Scientist: The target is the small subunit of a bacterial carbon-monoxide dehydrogenase: MVREIEFTLNGYHQKITVKPSEKLLDVLRDRLGITSAKYGCGKGECGACTVNLDGKTVRSCLMYAVEADGSVIETLEGFQRLGKKEIQEIYQKHNAFQCGFCAPGFIMSTDELLSQNPDPDEEEIKEALAGNLCRCTGYKNIFSAVKEMVEKRKGRES

The starting design is a 65-residue minibinder: GPGVERFLRNLPKKSREVLEEYLRPQKDRVRRIERREEKNGEIAYTLRDKNGEELLTIWIPKDEQ

In silico complex, binder last:
């Protein structure tokens, strides 16, 4: 039995008909043109499917699309339109990621971290990113990038 | 098909680019796109299949056309 759901995706309101058995990740990728969120482990362990839902990161591979009804969803594709390109730009400046597979999940987790905690220490950064796995990138470059993001935000707030 | 491509060609650049992203993964299923202007200033685009069934509706602000 199909269900009609509505949500905001990257600033655009959508209405779409889904089956109750469809996972959010599959709907985003196969129906809505999202490619940044990736199918990885399928168990919530690698973070490749991470998106923002109502201000918090979620594992879209574990979530049914019907659960997203009424929500606000953000993915990397929307960051330019939403004024959030700085995170990706600073990560690129620091050579934090070598391939495109893991980077979108880390970017989403970083966005959540900085929205909730604008001045995180290294332990807080580690905890926020613990759910995202990357074999091609050293955390040193990730930490240096996040520290630059924090310092730039402090300069704008003072 | 050709009707969808003609519809897209006649859209403003921004809305065409947005719709093309939604169409990319389901290009073979979409047979018609319908446009309507809502009272609140948004433009609704409804993607329909060969049977006329709604696949997706997306609302794009008028000032983003």
């Amino acid at each position: 039995m199909v269900r009609e759901i509505e949500f905001t995706l990257n600033g655009y309101h959508q209405k779409i008909t889904v089956k109750p058995s469809e996972k959010l990740l599959d709907v985003l990728r196969d129906r809505l043109g999202i490619t940044s969120a990736k199918y990885g482990c399928g168990k919530g362990e690698c973070g490749a499917c991470t998106v923002n839902l109502d201000g918090k990161t979620v594992r879209s591979c574990l979530m049914y699309a019907v659960e997203a009804d009424g929500s606000v969803i953000e993915t990397l594709e929307g960051f330019q339109r939403l004024g959030k390109k700085e995170i990706q730009e600073i990560y690129q400046k620091h050579n934090a990621f070598q391939c495109g597979f893991c980077a979108p999940g880390f970017i989403m987790s970083t966005d959540e971290l900085l929205s909730q905690n604008p001045d995180p220490d290294e332990e807080e950064i580690k905890e926020a990113l613990a759910g995202n796995l990357c074999r091609c990138t050293g955390y040193k470059n990730i930490f240096s990038a996040v520290k630059e993001m924090v310092e730039k935000r402090k300069g704008r707030e003072s | 098909g050709p009707g969808v491509e003609r519809f897209l060609r006649n859209l403003p650049k921004k809305s065409r680019e947005v719709l093309e992203e939604y169409l990319r993964p389901q290009k073979d299923r979409v047979r018609r796109i319908e446009r309507r202007e809502e009272k609140n200033g948004e433009i609704a685009y409804t993607l329909r299949d060969k049977n006329g069934e709604e696949l997706l509706t997306i609302w794009i602000p008028k000032d983003e056309q």

Where do they meet?

Colleague: The binder's third strand pairs with a target strand, backbone to backbone, at target His13 and Lys15. Its second helix lies against target Asp30 to Gly33, and its tail reaches target Tyr12 and Arg81. All the structures and binding changes here are computed, not measured.

Scientist: Take the starting design as the current lead. In the binder, p.Tyr22Trp + p.Arg29Asp: keep or toss?

Colleague: Toss; predicted binding worsens sharply. In the second helix, Tyr22 hydrogen-bonds to target Gln14 and rests against Leu32, while Arg29 sits near the like-charged target Arg31. Aspartate should ease that repulsion, and tryptophan adds bulk, but the pair has no reliable placement on the target. Neither mutation can be blamed individually.

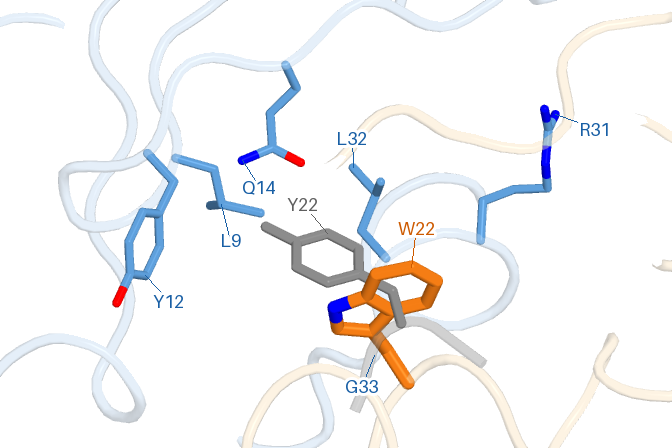
Binder p.Tyr22Trp is overlaid on the earlier pose near target Gln14 and Leu32, with the old side chain gray, the new one orange and target residues blue. In every panel, a dashed line is a polar contact in that particular model; a bond that most other predictions lack is treated as absent in the text.

Scientist: True or false: p.Tyr22Gln would boost affinity.

Colleague: False; predicted affinity falls steeply. Glutamine can still form hydrogen bonds, but it may be too polar beside target Leu32. That is only an inference, since the binding arrangement becomes uncertain.

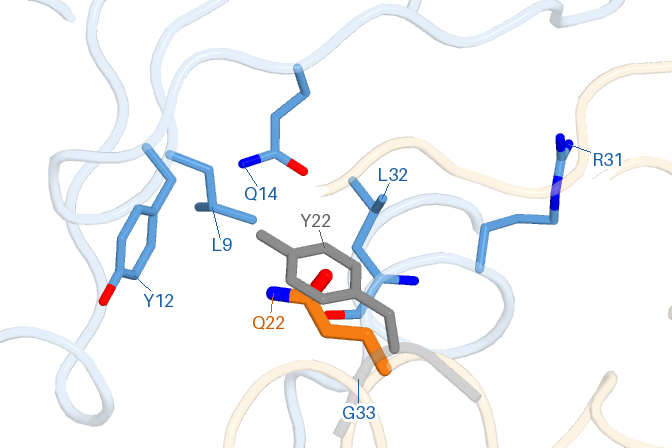
Binder p.Tyr22Gln is overlaid on the earlier pose near target Gln14 and Leu32.

Scientist: Would you keep p.Glu21Asp + p.Glu64Met or drop it?

Colleague: Drop it; modelled binding suffers. In the tail, Glu64 hydrogen-bonds to target Tyr12 and forms a salt bridge with Arg81. Uncharged methionine only grazes them. Helix position 21 has marginal contact before and after, so the lost tail interactions are the likelier cause.

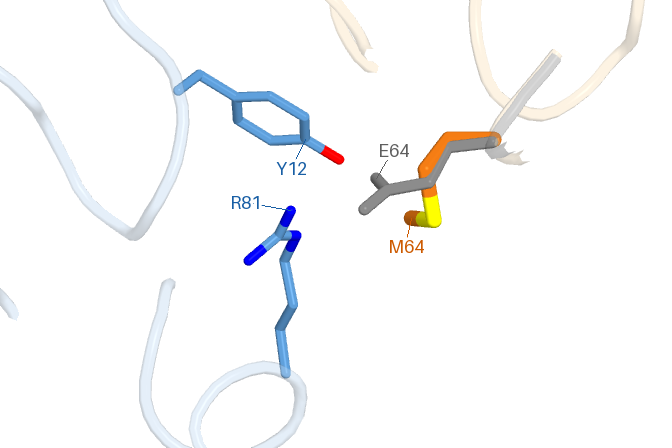
Binder p.Glu64Met is shown with target Tyr12 and Arg81.

Scientist: p.Glu54Met + p.Pro61Tyr: keep or toss?

Colleague: Toss; binding is predicted to be much weaker, with no dependable pose. These loop residues flank the pairing strand. Glu54 forms a salt bridge with target Lys15, though it also lies near the like-charged Glu4, and Pro61 leans on target Tyr12. Losing either the charge or proline's compact rigidity could be responsible.

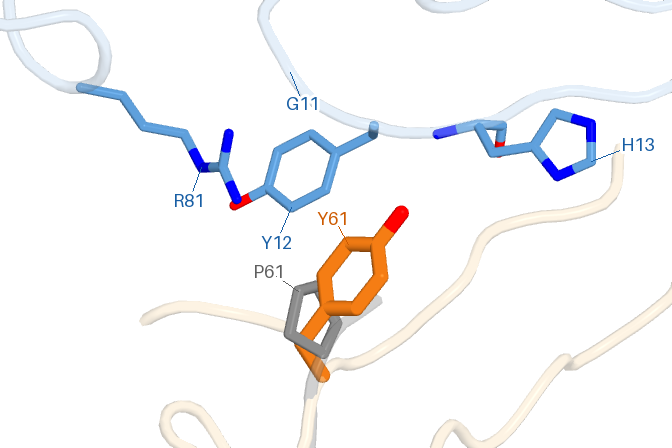
Binder p.Pro61Tyr is overlaid on the earlier pose near target Tyr12 and His13.

Scientist: True or false: p.Arg29Glu + p.Glu64Trp would raise affinity.

Colleague: False; computed affinity drops a long way, and the pose is doubtful. Tryptophan cannot replace the Glu64 salt bridge to target Arg81. An acid at 29 should suit target Arg31, yet both designs carrying one fare badly, each with another mutation clouding the result.

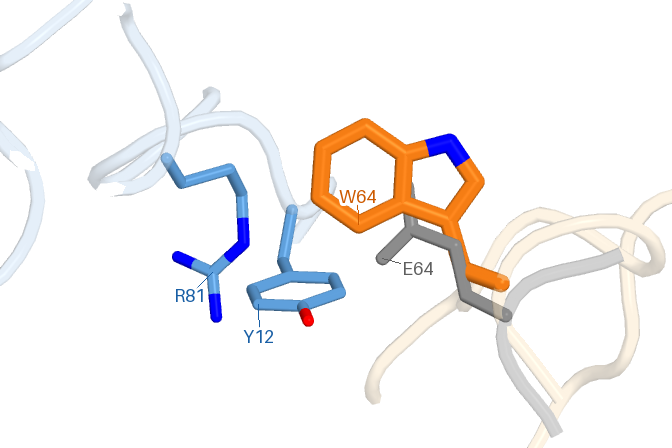
Binder p.Glu64Trp is shown with target Tyr12 and Arg81.

Scientist: Would you keep p.Ile58Tyr + p.Ile60Leu?

Colleague: Drop it; predicted binding suffers greatly. Both isoleucines sit on the pairing strand and touch target Tyr12. Side chains branched at the beta carbon favor strands, and both replacements lack that branch. This may matter, but there is no trustworthy pose to confirm it.

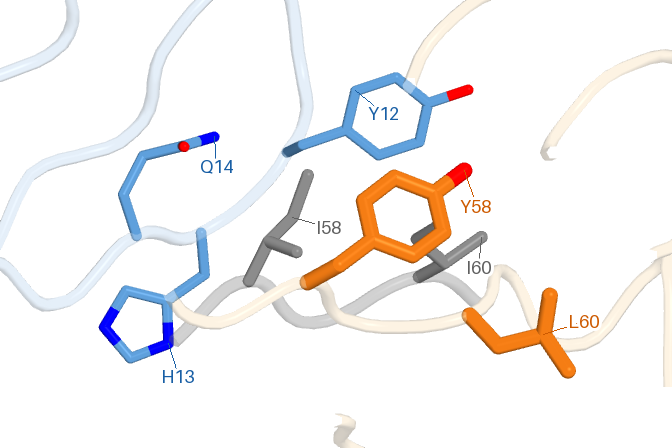
Binder p.Ile58Tyr + p.Ile60Leu is overlaid on the earlier pose near target Tyr12 and Gln14.

Scientist: Keep or toss p.Tyr22Leu + p.Leu56Ile?

Colleague: Toss; modelled binding is far poorer, and the placement is unresolved. Helix residue Tyr22 and strand residue Leu56 both meet target Leu32, with Leu56 also reaching Ile16. The replacements are hydrophobic, so greasiness alone seems insufficient. Shape may count too.

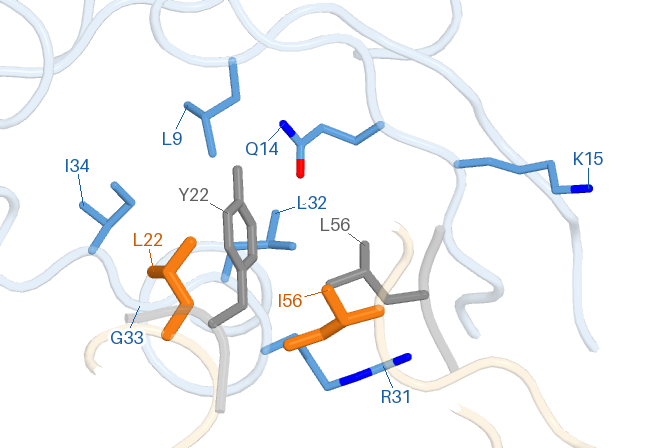
Binder p.Tyr22Leu + p.Leu56Ile is overlaid on the earlier pose near target Gln14 and Leu32.

Scientist: True or false: p.Leu55Arg + p.Ile60Asp would improve affinity.

Colleague: False; expected affinity plunges, and no clear pose emerges. Leu55, on the pairing strand, hydrogen-bonds through its backbone to target Arg31, so arginine could bring like charges together. Aspartate at 60 puts a charge where isoleucine lies against target Tyr12. Either could hurt.

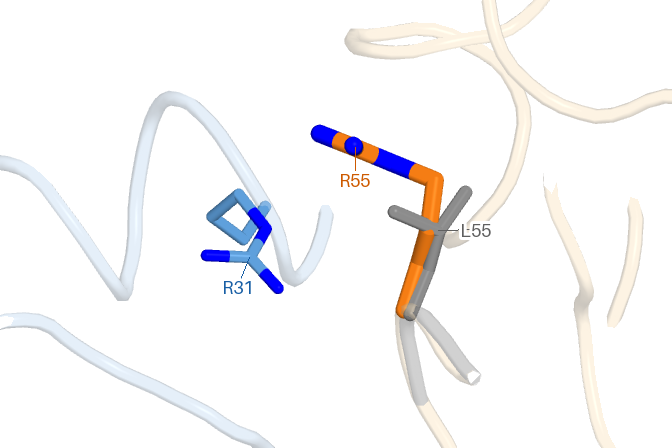
Binder p.Leu55Arg is overlaid on the earlier pose beside target Arg31.

Scientist: Keep or drop p.Tyr22Phe + p.Arg24Leu?

Colleague: Drop it; predicted binding deteriorates badly. Phenylalanine lacks the hydroxyl for bonding to target Gln14, and leucine cannot make the hydrogen bond from helix residue Arg24 to the backbone of target Gly33. With the pose unsettled, that doesn't show either bond is indispensable.

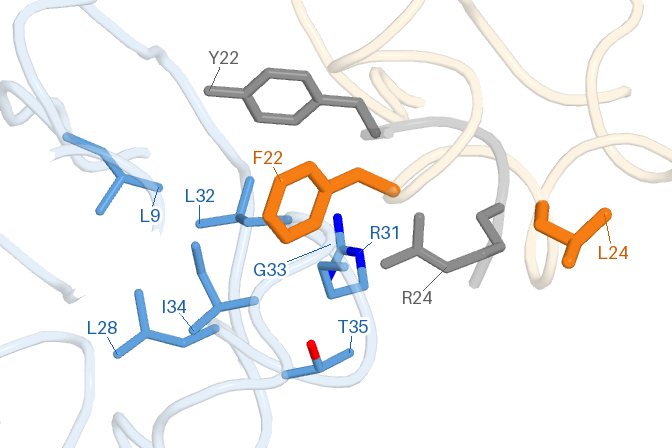
Binder p.Tyr22Phe + p.Arg24Leu is overlaid on the earlier pose near target Leu32 and Gly33.

Scientist: p.Thr57Asp: keep or toss?

Colleague: Toss; computed binding worsens greatly, leaving no credible pose. Thr57 pairs its backbone with target Lys15 and nestles against that residue. An acid beside lysine sounds attractive, but aspartate is a poor strand former and may disturb the pairing.

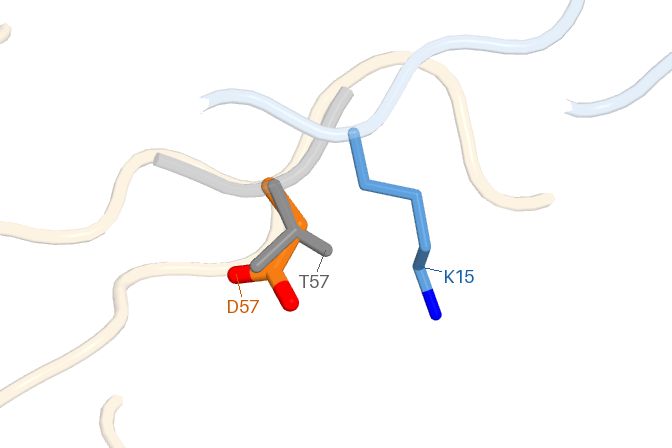
Binder p.Thr57Asp is overlaid on the earlier pose beside target Lys15.

Scientist: True or false: p.Pro25Ala would boost affinity.

Colleague: True; predicted affinity goes up, making this the current lead. In the second helix, Pro25 touches target Asp30, Arg31 and Gly33, whereas Ala25 touches Arg31 and Leu32. Binder Arg24 loses its bond to Gly33, Gln26 its packing against Arg31, and Leu56 its contact with Leu32. Those losses don't explain a gain. Perhaps alanine, which restores a backbone NH, lets the helix settle better.

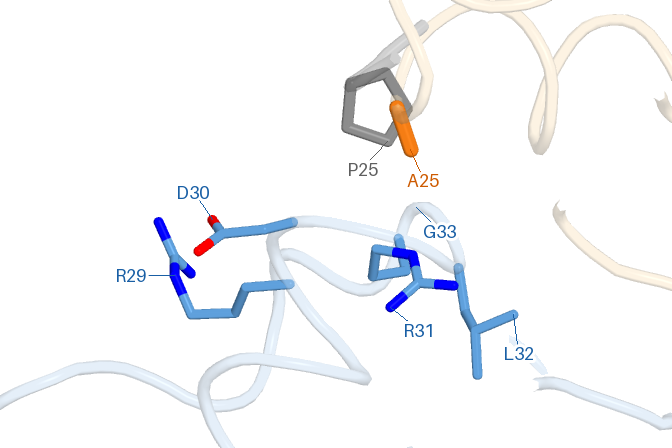
Binder p.Pro25Ala is shown with target Asp30, Arg31, Leu32 and Gly33.

Scientist: Would you keep p.Trp59Glu on that background?

Colleague: Drop it; modelled binding suffers severely, and the pose becomes unreliable. Trp59 pairs its backbone with target His13 and spreads across His13, Gln14 and Lys15. Glutamate could attract the lysine, but probably cannot replace that broad ring surface.

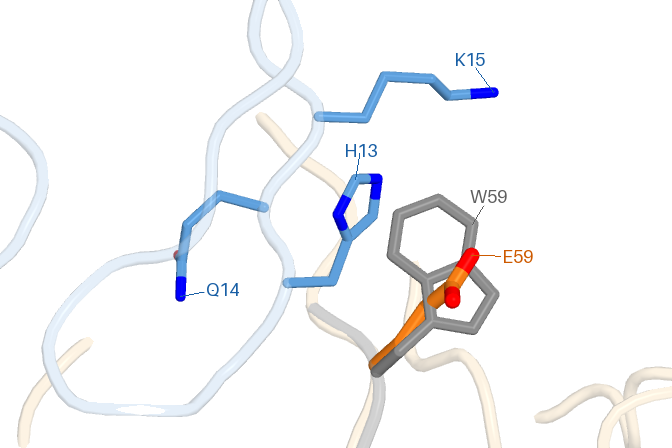
Binder p.Trp59Glu is shown with target His13, Gln14 and Lys15.

Scientist: p.Tyr22Pro + p.Gln26Met: keep or toss?

Colleague: Keep; predicted binding improves, and this becomes the current lead. Pro22 retains contact with target Leu32 but gives up Gln14. Met26, along the same helix, lies against target Arg31 instead of hydrogen-bonding to its backbone. Binder Glu21 now meets Gly33 and Leu56 regains Leu32, while Ala25 leaves Leu32 and Ile58 leaves Tyr12.

The helix may be reseating around nonpolar contacts. Tyr22 is evidently replaceable here, though with Ala25 present and Met26 arriving too, proline can't take sole credit.

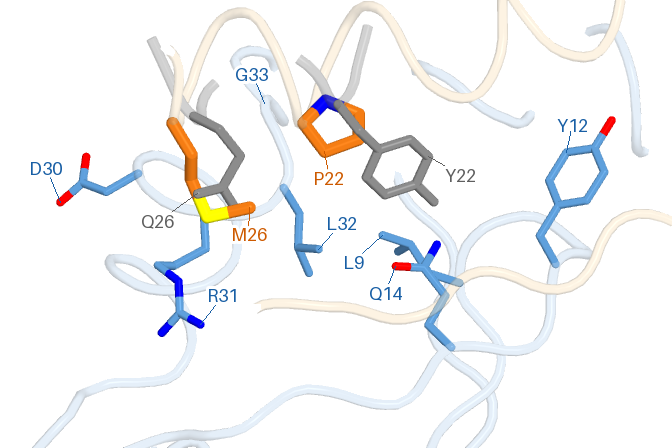
Binder p.Tyr22Pro + p.Gln26Met is shown with target Gln14, Arg31 and Leu32.

Scientist: True or false: p.Arg24Trp + p.Glu54Leu would increase affinity.

Colleague: False; computed affinity falls sharply, with no convincing placement. Arg24 now only brushes target Gly33, but Glu54 still forms its salt bridge with Lys15. Both designs that remove this acid fare poorly, suggesting the bridge outweighs repulsion from target Glu4. Neither isolates it, however.

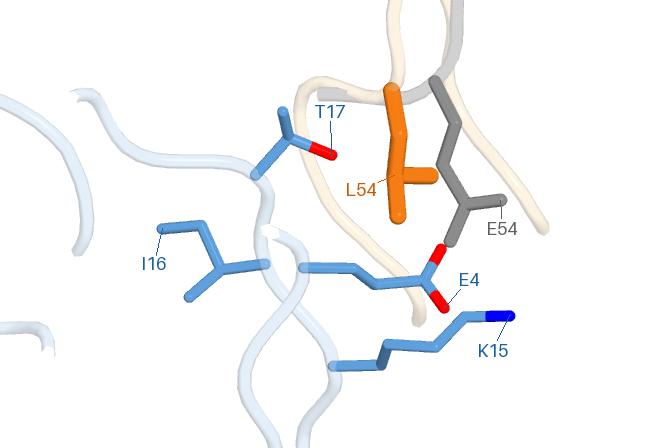
Binder p.Glu54Leu is overlaid on the earlier pose near target Glu4 and Lys15.

Scientist: Would you keep or drop p.Pro2Asn + p.Glu21Arg?

Colleague: Keep it; expected binding improves, so it is now the current lead. Loop position 2 makes no lasting target contact in either form. Arg21 keeps the contact with target Gly33 and also reaches Glu77. A long, positive side chain plausibly suits that acidic neighbor, although no salt bridge appears and Asn2 could contribute indirectly.

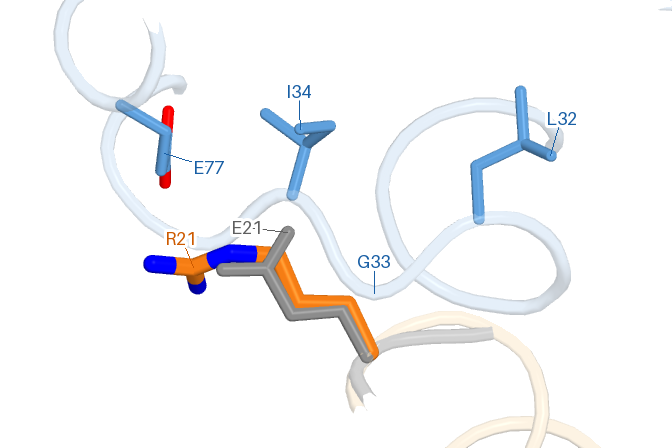
Binder p.Glu21Arg is shown with target Gly33 and Glu77.

Scientist: Keep or toss p.Gly3Ala + p.Lys14Arg?

Colleague: Toss; predicted binding is much worse. Position 3, in the first helix, has no stable target contact before or after. Lys14, in the second, only skims target Tyr12, and arginine loses even that. Such small contact changes don't account for the drop.

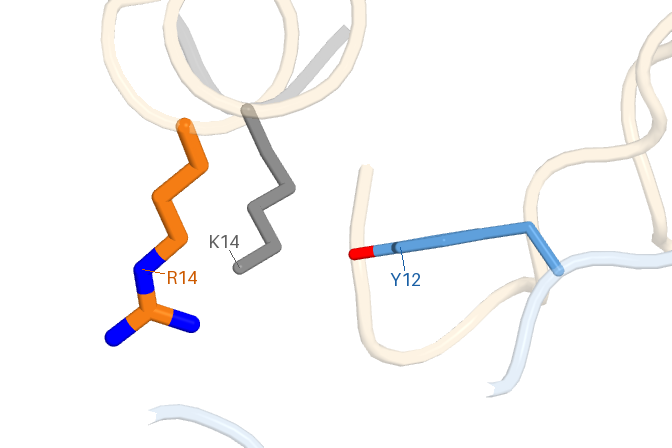
Binder p.Lys14Arg is shown with target Tyr12.

Scientist: True or false: p.Glu64Asp would boost affinity.

Colleague: False; modelled affinity stays about level, and the current lead stands. Like glutamate, aspartate touches and hydrogen-bonds to target Tyr12 and forms the salt bridge with Arg81. The tail seems to need the acidic group more than a particular length.

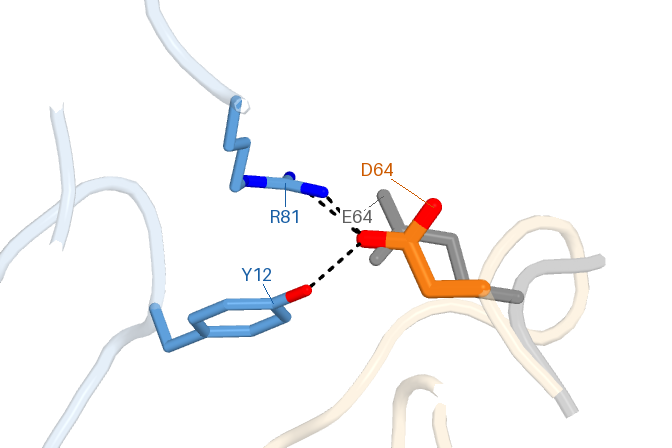
Binder p.Glu64Asp is shown with target Tyr12 and Arg81.

Scientist: Would you keep p.Ile58Thr + p.Glu64Asp?

Colleague: Keep it; predicted binding improves, and both mutations carry forward. In the current lead, Ile58 lies against target Gln14. Threonine preserves that contact and the strand-friendly branch while adding a hydrogen bond to Gln14. Asp64 maintains the tail's interactions and makes little difference alone, so Thr58 probably supplies the gain.

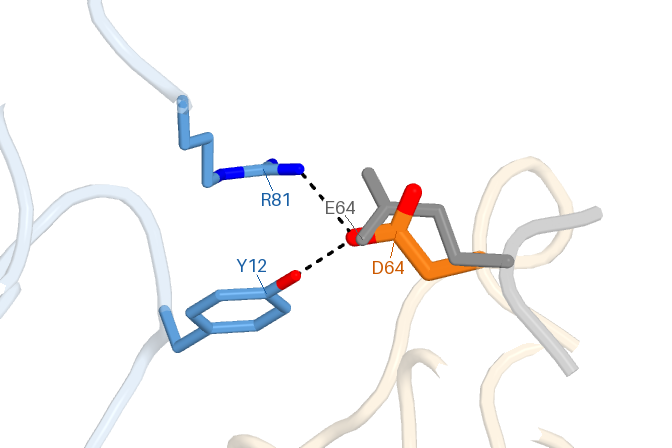
Binder p.Glu64Asp, from the paired mutation, is shown with target Tyr12 and Arg81.

Scientist: Which design is best overall?

Colleague: That last one, with p.Pro2Asn + p.Glu21Arg + p.Tyr22Pro + p.Pro25Ala + p.Gln26Met + p.Ile58Thr + p.Glu64Asp. It is predicted to bind far better than the start, with a confidently modelled interface.

Its sequence is: GNGVERFLRNLPKKSREVLERPLRAMKDRVRRIERREEKNGEIAYTLRDKNGEELLTTWIPKDDQ

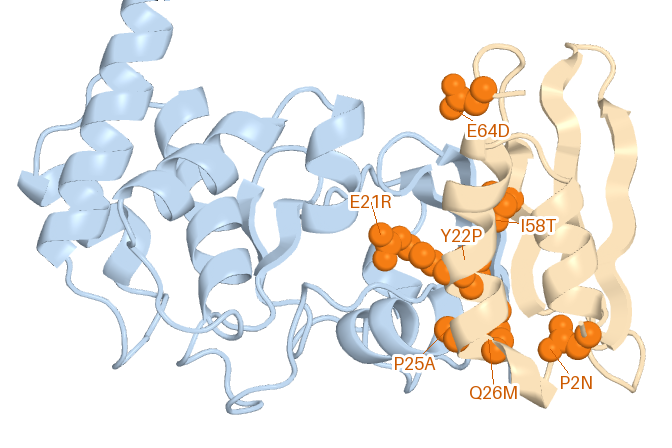
The final complex shows the target in pale blue and the binder in pale orange, with side chains that differ from the start as orange spheres.

Scientist: So what does this target want from a binder?

Colleague: The predictions favor a strand paired with target His13 and Lys15, with threonine at binder position 57, a broad aromatic at 59, and a small, branched hydrogen-bonding residue at 58 for target Gln14. They favor nonpolar cover for the target's hydrophobic residues: binder Val18, Ile60 and Pro61 on Tyr12, Leu56 on Ile16 and Leu32, and Pro22 on Leu32.

Along the helix, they favor alanine at 25, methionine at 26 against target Arg31, and arginine at 21 toward Glu77, though the last two, like Pro22, arrive in paired mutations. They also favor acids at binder 54 and 64, facing target Lys15 and Arg81.

Avoid trading those acids for hydrophobic residues, or putting acids at 57 or 59 just because a lysine is near. Treat position 22 cautiously too, since even conservative replacements fare badly in the starting background.